Mutating an antibody Fv against a starvation-inducible DNA-binding protein

The target is the starvation-inducible DNA-binding protein from Bacteroidota.

Target sequence: MKTNNSQLAERLNVLLSDYQIFYQNLRNMHWNVKGSQFFMLHEKYEELYNEAAATVDEIAERILMIGGKPLHTFADYLKTAGLKEAGYVSDGKEGIELVLENSRYLLKSFKEILELAEGDEGTSALMSDLIGSTEKRIWMLGSCLG

Starting heavy and light chains, each numbered sequentially: VH: EVQLVESGGGLIQPGGSLRLSCVVSGFDYDLIKMSWIRQAPGKGLEWVSVIQLESLIFYADSVKGRFTISRDSSQNTLYLQMNSLRAEDTAVYYCARQQQNEVAWGQGTLVTVSS VL: DIQMTQSPSPLSASVGDRVTITCQASQDVGSFLNWYQQKPGKAPKLLIHDGDKLQAGVPSRFSGSGSGTDFTFTISSLQPEDIATYYCQQDYRLLGTFGGGTKVEIK

Predicted complex (target, then binder):
């Protein structure tokens, strides 16, 4: 086992916990969005939380592939995540801004993991894919704010 | 509101040891990123150590091998064990807790290392 | 380590002046740069995160801009309570590094 695999697995568990919170934040906004952007945002938040759920599985499985143990209780996710649970958000602009804030936080996390993952091409590839899709999300949602 | 209170600073001779504590209040226990940051008199800020979870730990090169960060989750307390202290370790030591873009700082505790 | 170079240091200005502080990183940090205010005898206070995002409760006279290696912090109209030392900090690497600080004083 490589010397930094346990640190990498622990850092990935923080990201796993963050994505569980992100997933729930997106569902909250999907449920509660109101206003003139309702049809677009209601559908967009659903697409995003389905993507987040798939990403949770990819992160958890990567932790297993490198010899770690994924965190697996909501209590551990809440204690471990750096990302905050959102409150009630129904306004379209506020919801977009919250997704942007969450996405910028996640982007920083991916880059931190790339640094820890030097020599682990599998983890680096996963982070690079998440960076690309997250930068695209940031651009697209930022364009909605005008 | 999260509040952090550092303690354990004081005057110590070079080569001595000291343990700093940071008690977190106003919040339930968590494993979120916490750090020690120091500021030598009249100087800037230096990030000394960071812990996330129980063992995701990093140190500045200037303190590696001499300082140990740890946390006691049952007491909401962060520790910094400082060994082999040197004059250049003289500083106000702050603890900080970062969740997303919110950073809470303590008021600091002074460590003076001199003969 | 990523070195952060601030200028000017120190800075003297009059109440009502526009104050500008620059920060240069030794390598590209994207937008992951913070600005802190520290008053004598107090802990630092985060004012701006991610280059240009104001923290809640921070007056709108404070602003930030830039990305990559070059960042700017601006106080649009200096107030007496803004006397402090200001630090940039990169939040890109696992251990953040601070600039050397800019002490802002009233003439």
């Amino acid at each position: 086992m490589k010397t930094n695999n346990s640190q990498l697995a622990e850092r990935l568990n923080v990201l796993l916990s963050d994505y569980q919170i992100f997933y729930q934040n997106l569902r909250n906004m999907h449920w509660n969005v109101k206003g003139s952007q309702f049809f677009m945002l209601h559908e967009k938040y659903e697409e995003l939380y389905n993507e987040a759920a798939a990403t949770v599985d990819e992160i958890a499985e990567r932790i297993l592939m490198i010899g770690g143990k994924p965190l697996h209780t909501f209590a551990d996710y809440l204690k471990t995540a750096g990302l905050k649970e959102a409150g009630y958000v129904s306004d379209g602009k506020e919801g977009i801004e919250l997704v942007l804030e969450n996405s910028r936080y996640l982007l920083k996390s991916f880059k931190e993991i790339l640094e820890l993952a030097e020599g682990d091409e599998g983890t680096s590839a996963l982070m690079s894919d998440l960076i690309g899709s997250t930068e695209k999300r940031i651009w697209m949602l930022g364009s909605c704010l005008g | 509101e999260v509040q952090l209170v550092e303690s354990g600073g004081g005057l110590i001779q070079p080569g001595g040891s000291l343990r700093l504590s940071c008690v977190v209040s106003g919040f339930d226990y968590d494993l979120i990123k916490m750090s020690w940051i120091r500021q030598a008199p009249g100087k800037g800020l230096e990030w000394v150590s960071v812990i996330q979870l129980e063992s995701l730990i990093f140190y500045a090169d200037s303190v590696k091998g001499r300082f140990t960060i740890s946390r006691d989750s049952s007491q909401n307390t962060l520790y910094l064990q400082m060994n082999s202290l040197r004059a250049e370790d003289t500083a106000v030591y702050y603890c900080a807790r970062q969740q997303q873009n919110e950073v809470a700082w303590g008021q600091g505790t002074l460590v003076t290392v001199s003969s | 380590d990523i070195q952060m170079t601030q200028s000017p240091s120190p800075l003297s200005a009059s109440v009502g002046d526009r104050v500008t502080i620059t920060c240069q990183a030794s390598q590209d940090v994207g937008s992951f740069l913070n600005w802190y205010q520290q008053k004598p005898g107090k802990a630092p206070k985060l004012l701006i995160h991610d280059g240009d995002k104001l923290q809640a409760g921070v007056p709108s006279r404070f602003s930030g801009s830039g990305s990559g290696t070059d960042f700017t912090f601006t106080i649009s109209s200096l107030q007496p309570e803004d006397i402090a030392t200001y630090y940039c900090q990169q939040d890109y690497r696992l251990l953040g590094t601070f600039g050397g600080g800019t002490k802002v004083e009233i003439k």

Every structure and every effect on binding described here is a computer prediction, not a measurement.

Round 1. What does heavy S55N, in CDR-H2, do to the starting design, our reference?

Prediction: Binding is expected to stay about the same, so the reference stands. Serine hydrogen-bonds to target E10, whereas asparagine only grazes target Q7 and E10, suggesting that this bond is dispensable.

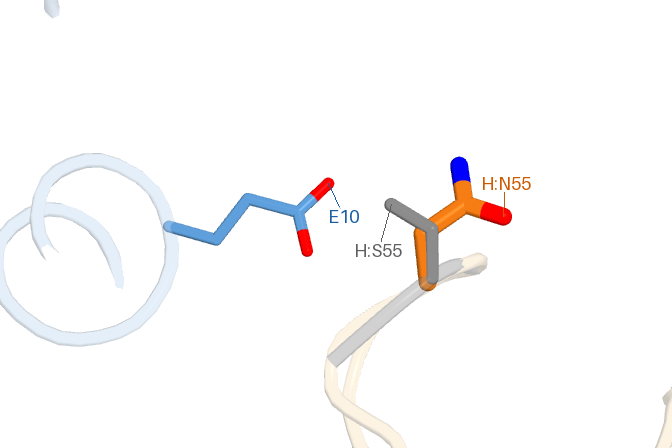
Heavy S55N beside target E10, with the old side chain gray, the new one orange and the target blue. Each close-up shows one of several predicted models, with close polar atoms joined by dashes; only those that persist from model to model count as bonds in the text.

Round 2. What happens with heavy L31I, L56S and Q99L, one in each heavy CDR?

Prediction: The set is predicted to weaken binding greatly and is dropped. Heavy 31 loses its backbone hydrogen bond to target K79. Heavy S56 adds a bond to target E10 but gives up leucine's packing against target Q7 and R11, while heavy L99 still rests on target G82 and K84. Either loss could contribute.

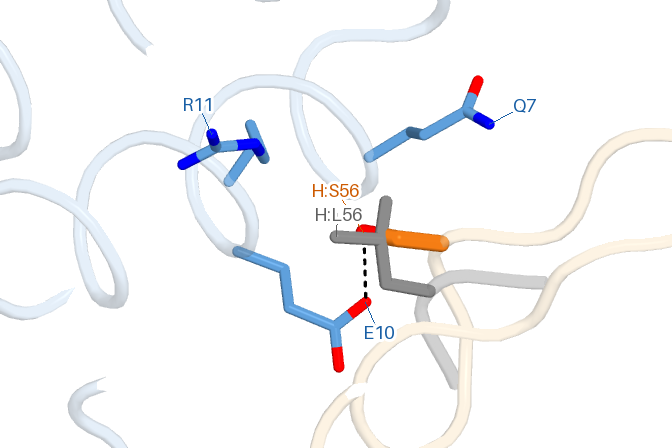
Heavy L56S with target Q7, E10 and R11.

Round 3. How do heavy Q99R and E102D in CDR-H3 fare with light R93S and L94F in CDR-L3?

Prediction: Modelled binding hardly changes, and the reference stays. Heavy R99 adds a hydrogen bond to the target A81 backbone, and heavy D102 preserves the salt bridge to target K84. Light S93 loses the bridge to target E115, while light F94 trades target E115 for R11. Gains and losses may cancel.

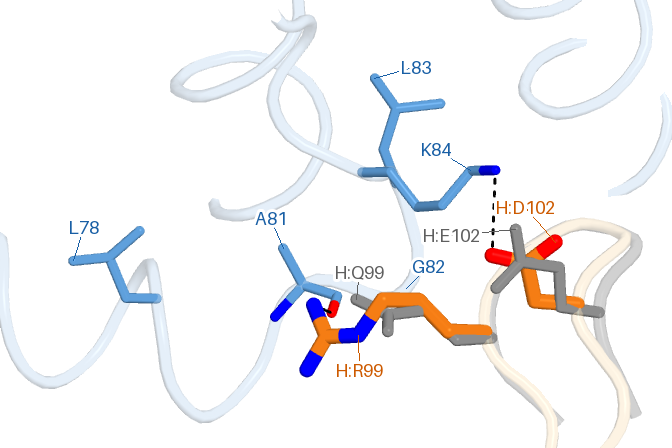
Heavy Q99R and E102D with target L78 and A81 to K84.

Round 4. What about heavy L31Q, S55H and F58L plus light Y92Q?

Prediction: These leave computed binding about level and are not kept. In CDR-H2, heavy H55 hydrogen-bonds to target Q7 as well as E10, but heavy L58 lacks phenylalanine's contact with target L116. Heavy 31 loses its bond to target K79, and light Q92 lies against target K111 as tyrosine does.

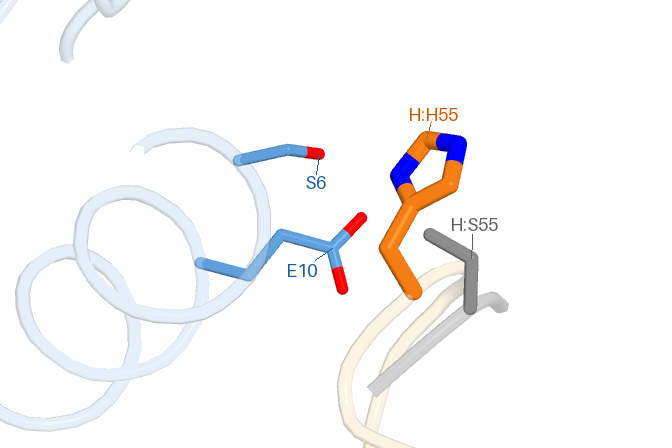
Heavy S55H with target S6 and E10.

Round 5. What follows from heavy D30N, Q52L and Q99R, spread over the three heavy CDRs?

Prediction: Together they are predicted to strengthen binding and become the reference. Heavy 30 goes from resting on target K79 to hydrogen-bonding the K79 and A81 backbone, though heavy L31 loses its own bond. Heavy R99 adds a bond to the target G82 backbone, and heavy 52 shifts from target V14 to R11. Asparagine and arginine can donate hydrogen bonds, which plausibly suits exposed backbone carbonyls.

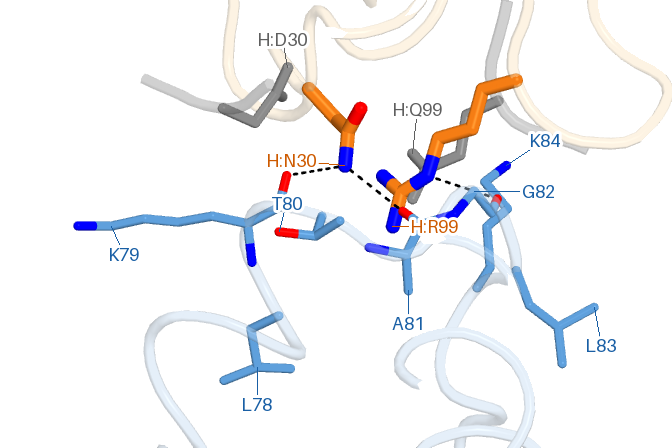
Heavy Q99R and D30N with target L78 to K84.

Round 6. What comes of heavy K33R and E102D with light G30D and L94F?

Prediction: Binding is predicted to strengthen, and all four carry forward. In CDR-L1, light D30 forms a salt bridge to target K111 where glycine has no stable contact, despite nearing the acidic target E135. The larger light F94 extends its packing from target E112 to M1 and L116. Both heavy mutations preserve existing bridges, to target E112 and K84, so the light pair may matter more, though neither is tested alone.

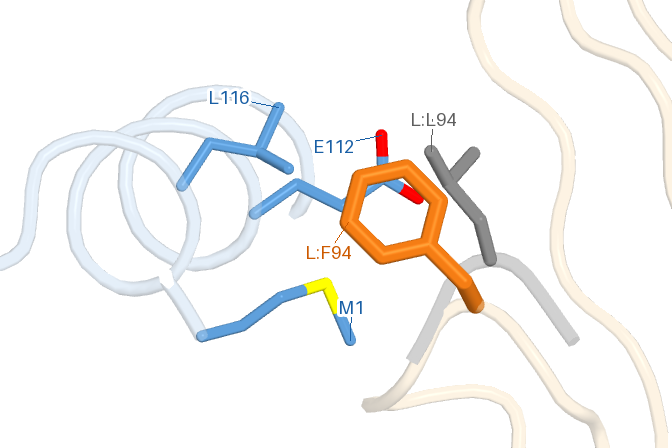
Light L94F with target M1, E112 and L116.

Round 7. What does light L95R, in CDR-L3, do alone?

Prediction: It is predicted to strengthen binding and joins the reference. Leucine has no lasting target contact, while arginine pairs with target E115. Light R93 gives up its bridge to that glutamate and settles against target K111 and E112, hydrogen-bonding the K111 backbone. The benefit may come from engaging both arginines.

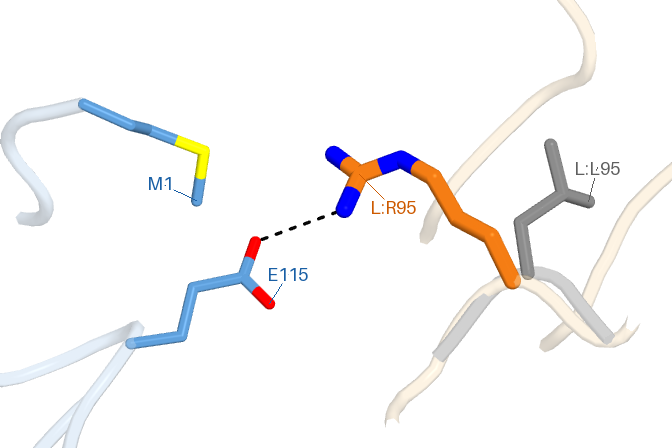
Light L95R with target M1 and E115.

Round 8. How does the interface respond to heavy R99F?

Prediction: Little change in binding is expected, and arginine stays. Phenylalanine loses the hydrogen bonds to the target G82 and L83 backbone but still covers G82 and K84. Heavy Q100 gains bonds to target G82 and E101, perhaps compensating.

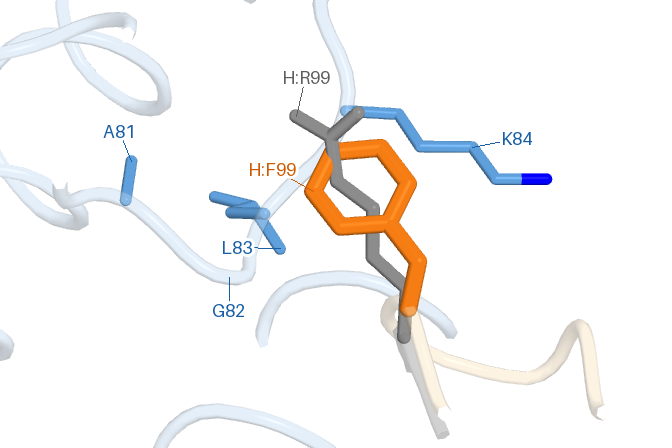
Heavy R99F with target A81 to K84.

Round 9. What if heavy L52G and R99Y accompany light D50E and R93Y?

Prediction: This combination is predicted to weaken binding and is set aside. Heavy G52 has no side chain to lay against target R11, and heavy Y99 keeps arginine's packing without its hydrogen bonds. In CDR-L2, light E50 loses aspartate's bridge to target K108. Light Y93 only brushes target E115, whose bridge to light R95 also goes. No single loss can be blamed.

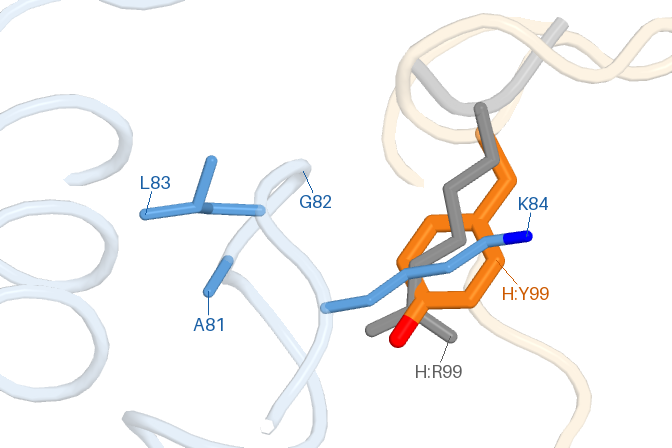
Heavy R99Y with target A81 to K84.

Round 10. Where do heavy N30S and L56Q plus light D91N lead?

Prediction: A large weakening of binding is predicted, so the reference holds. Neutral light N91, in CDR-L3, cannot keep the salt bridge to target K108. Heavy S30 loses the bond to the target A81 backbone, and heavy Q56 retains target R11 and L116 but lets go of Q7. The missing charge is a plausible but unisolated cause.

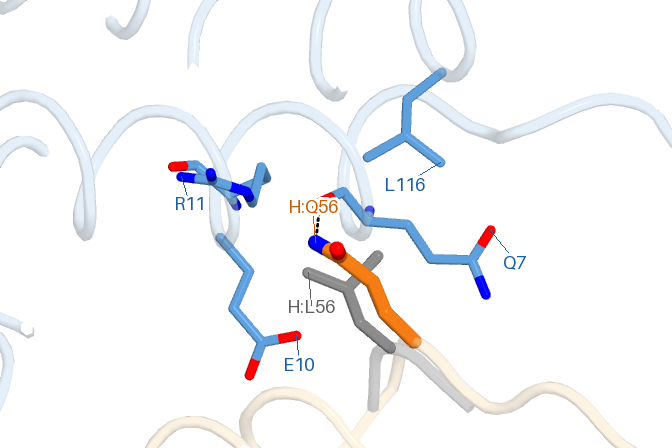
Heavy L56Q with target Q7, E10, R11 and L116.

Round 11. What is the effect of heavy R99S?

Prediction: Serine is predicted to weaken binding and is not adopted. It loses arginine's backbone bonds and scarcely reaches target K84, whose bridge to heavy D102 also disappears. Since phenylalanine is tolerated without those bonds, bulk against target G82 and K84 seems more important than charge.

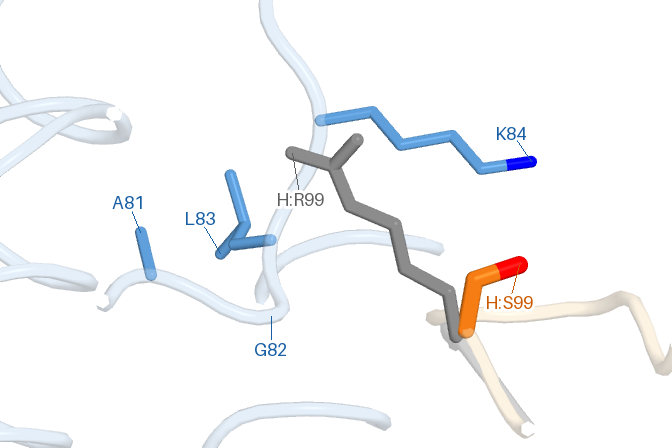
Heavy R99S with target A81 to K84.

Round 12. How do heavy L52R and L56R work with light D91N?

Prediction: They are predicted to weaken binding sharply and are discarded. The antibody cannot be placed reliably, so its new contacts are unknown. In the reference, both leucines touch target R11, which might repel arginines, and light D91 pairs with target K108.

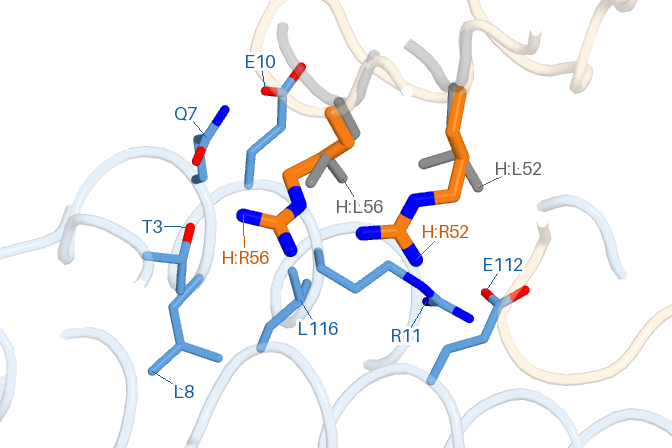
Heavy L56R and L52R overlaid on the reference pose, with target residues including Q7, R11 and L116.

Round 13. What does heavy L56I change?

Prediction: Computed binding is much the same, and leucine remains. Isoleucine keeps the contact with target R11 while losing Q7 and L116, suggesting that nonpolar packing on R11 is enough here.

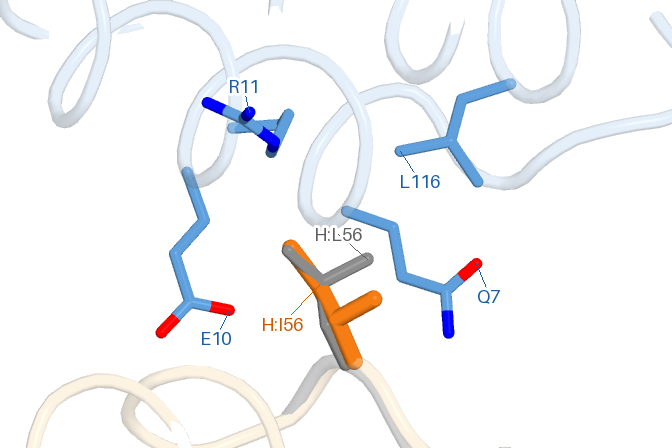
Heavy L56I with target Q7, E10, R11 and L116.

Round 14. And what of light R93V?

Prediction: Binding is predicted to hold roughly steady, leaving the reference unchanged. Valine still touches target E115 but drops the K111 and E112 contacts, and light R95 loses its salt bridge. The contacts do not explain this tolerance, which casts doubt on the two-arginine explanation for round 7.

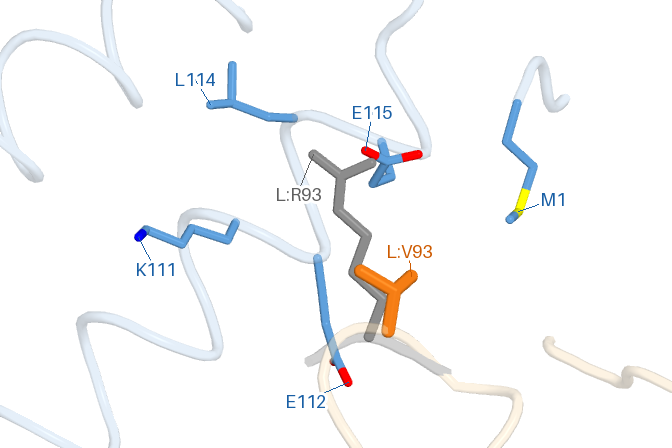
Light R93V with target M1, K111, E112, L114 and E115.

Round 15. What results from heavy I32Y, L56V and N101K with light D50E?

Prediction: The mutations are predicted to weaken binding and are left behind. Heavy 32, in CDR-H1, loses target V14, which heavy V56 now touches along with target R11. Heavy 101, in CDR-H3, loses its hydrogen bond to target E101, and light 50 its bridge to target K108. The antibody also docks differently, making individual effects hard to separate.

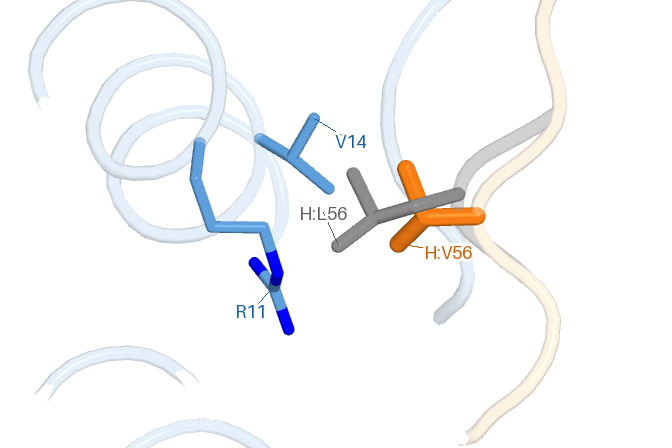
Heavy L56V with target R11 and V14, the reference overlaid on the new pose.

Round 16. What happens with light D30R and F32V in CDR-L1 plus light D91R?

Prediction: Binding is predicted to weaken greatly, and the reference is retained. No dependable model of the complex emerges. The original aspartates pair with target K111 and K108, so arginines may be repelled, while valine removes the ring that lies on target L107 and K108.

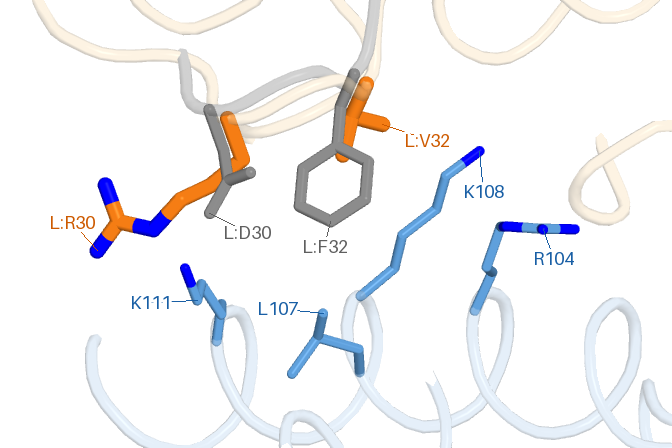
Light F32V and D30R overlaid on the reference pose, with target R104, L107, K108 and K111.

The best design is the one from round 7, predicted to bind far more strongly than the start. It carries heavy D30N, K33R, Q52L, Q99R and E102D, and light G30D, L94F and L95R.

Final sequences: VH: EVQLVESGGGLIQPGGSLRLSCVVSGFDYNLIRMSWIRQAPGKGLEWVSVILLESLIFYADSVKGRFTISRDSSQNTLYLQMNSLRAEDTAVYYCARQRQNDVAWGQGTLVTVSS VL: DIQMTQSPSPLSASVGDRVTITCQASQDVDSFLNWYQQKPGKAPKLLIHDGDKLQAGVPSRFSGSGSGTDFTFTISSLQPEDIATYYCQQDYRFRGTFGGGTKVEIK

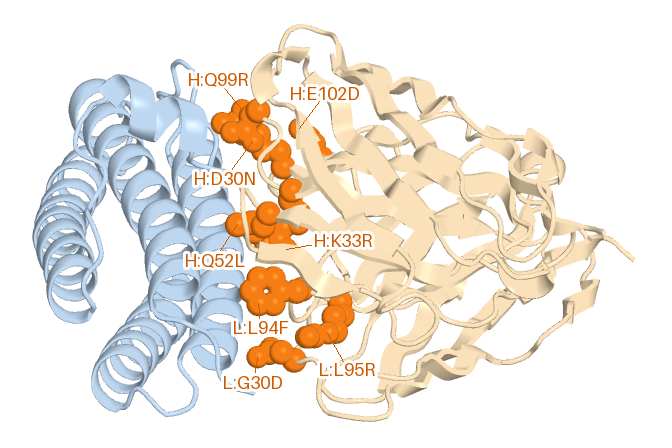
The final complex, with the target pale blue, the binder pale orange and the mutated side chains as orange spheres.

Along target K79 to K84, the predictions favor a hydrogen-bond donor at heavy 30, a large side chain at heavy 99 and an acid at heavy 102, with heavy Q100 and N101 reaching target Y105 and E101. Against target R11 they favor aliphatic side chains at heavy 52 and 56.

On the helix bearing target K108 to E115, they favor complementary charges: aspartates at light 30, 50 and 91 facing the lysines, and basic residues at heavy 33 and light 95 facing the glutamates, with aromatic packing from light 32 and 94. Single mutations support arginine at light 95 and bulk at heavy 99, while most other preferences are inferred from combinations. Heavy 55 and light 93 tolerate some change.

The predictions disfavor shrinking heavy 99 to serine, along with combinations that remove the acid at light 91, lengthen the one at light 50, make heavy 56 polar, or point arginines at target R11, K108 or K111.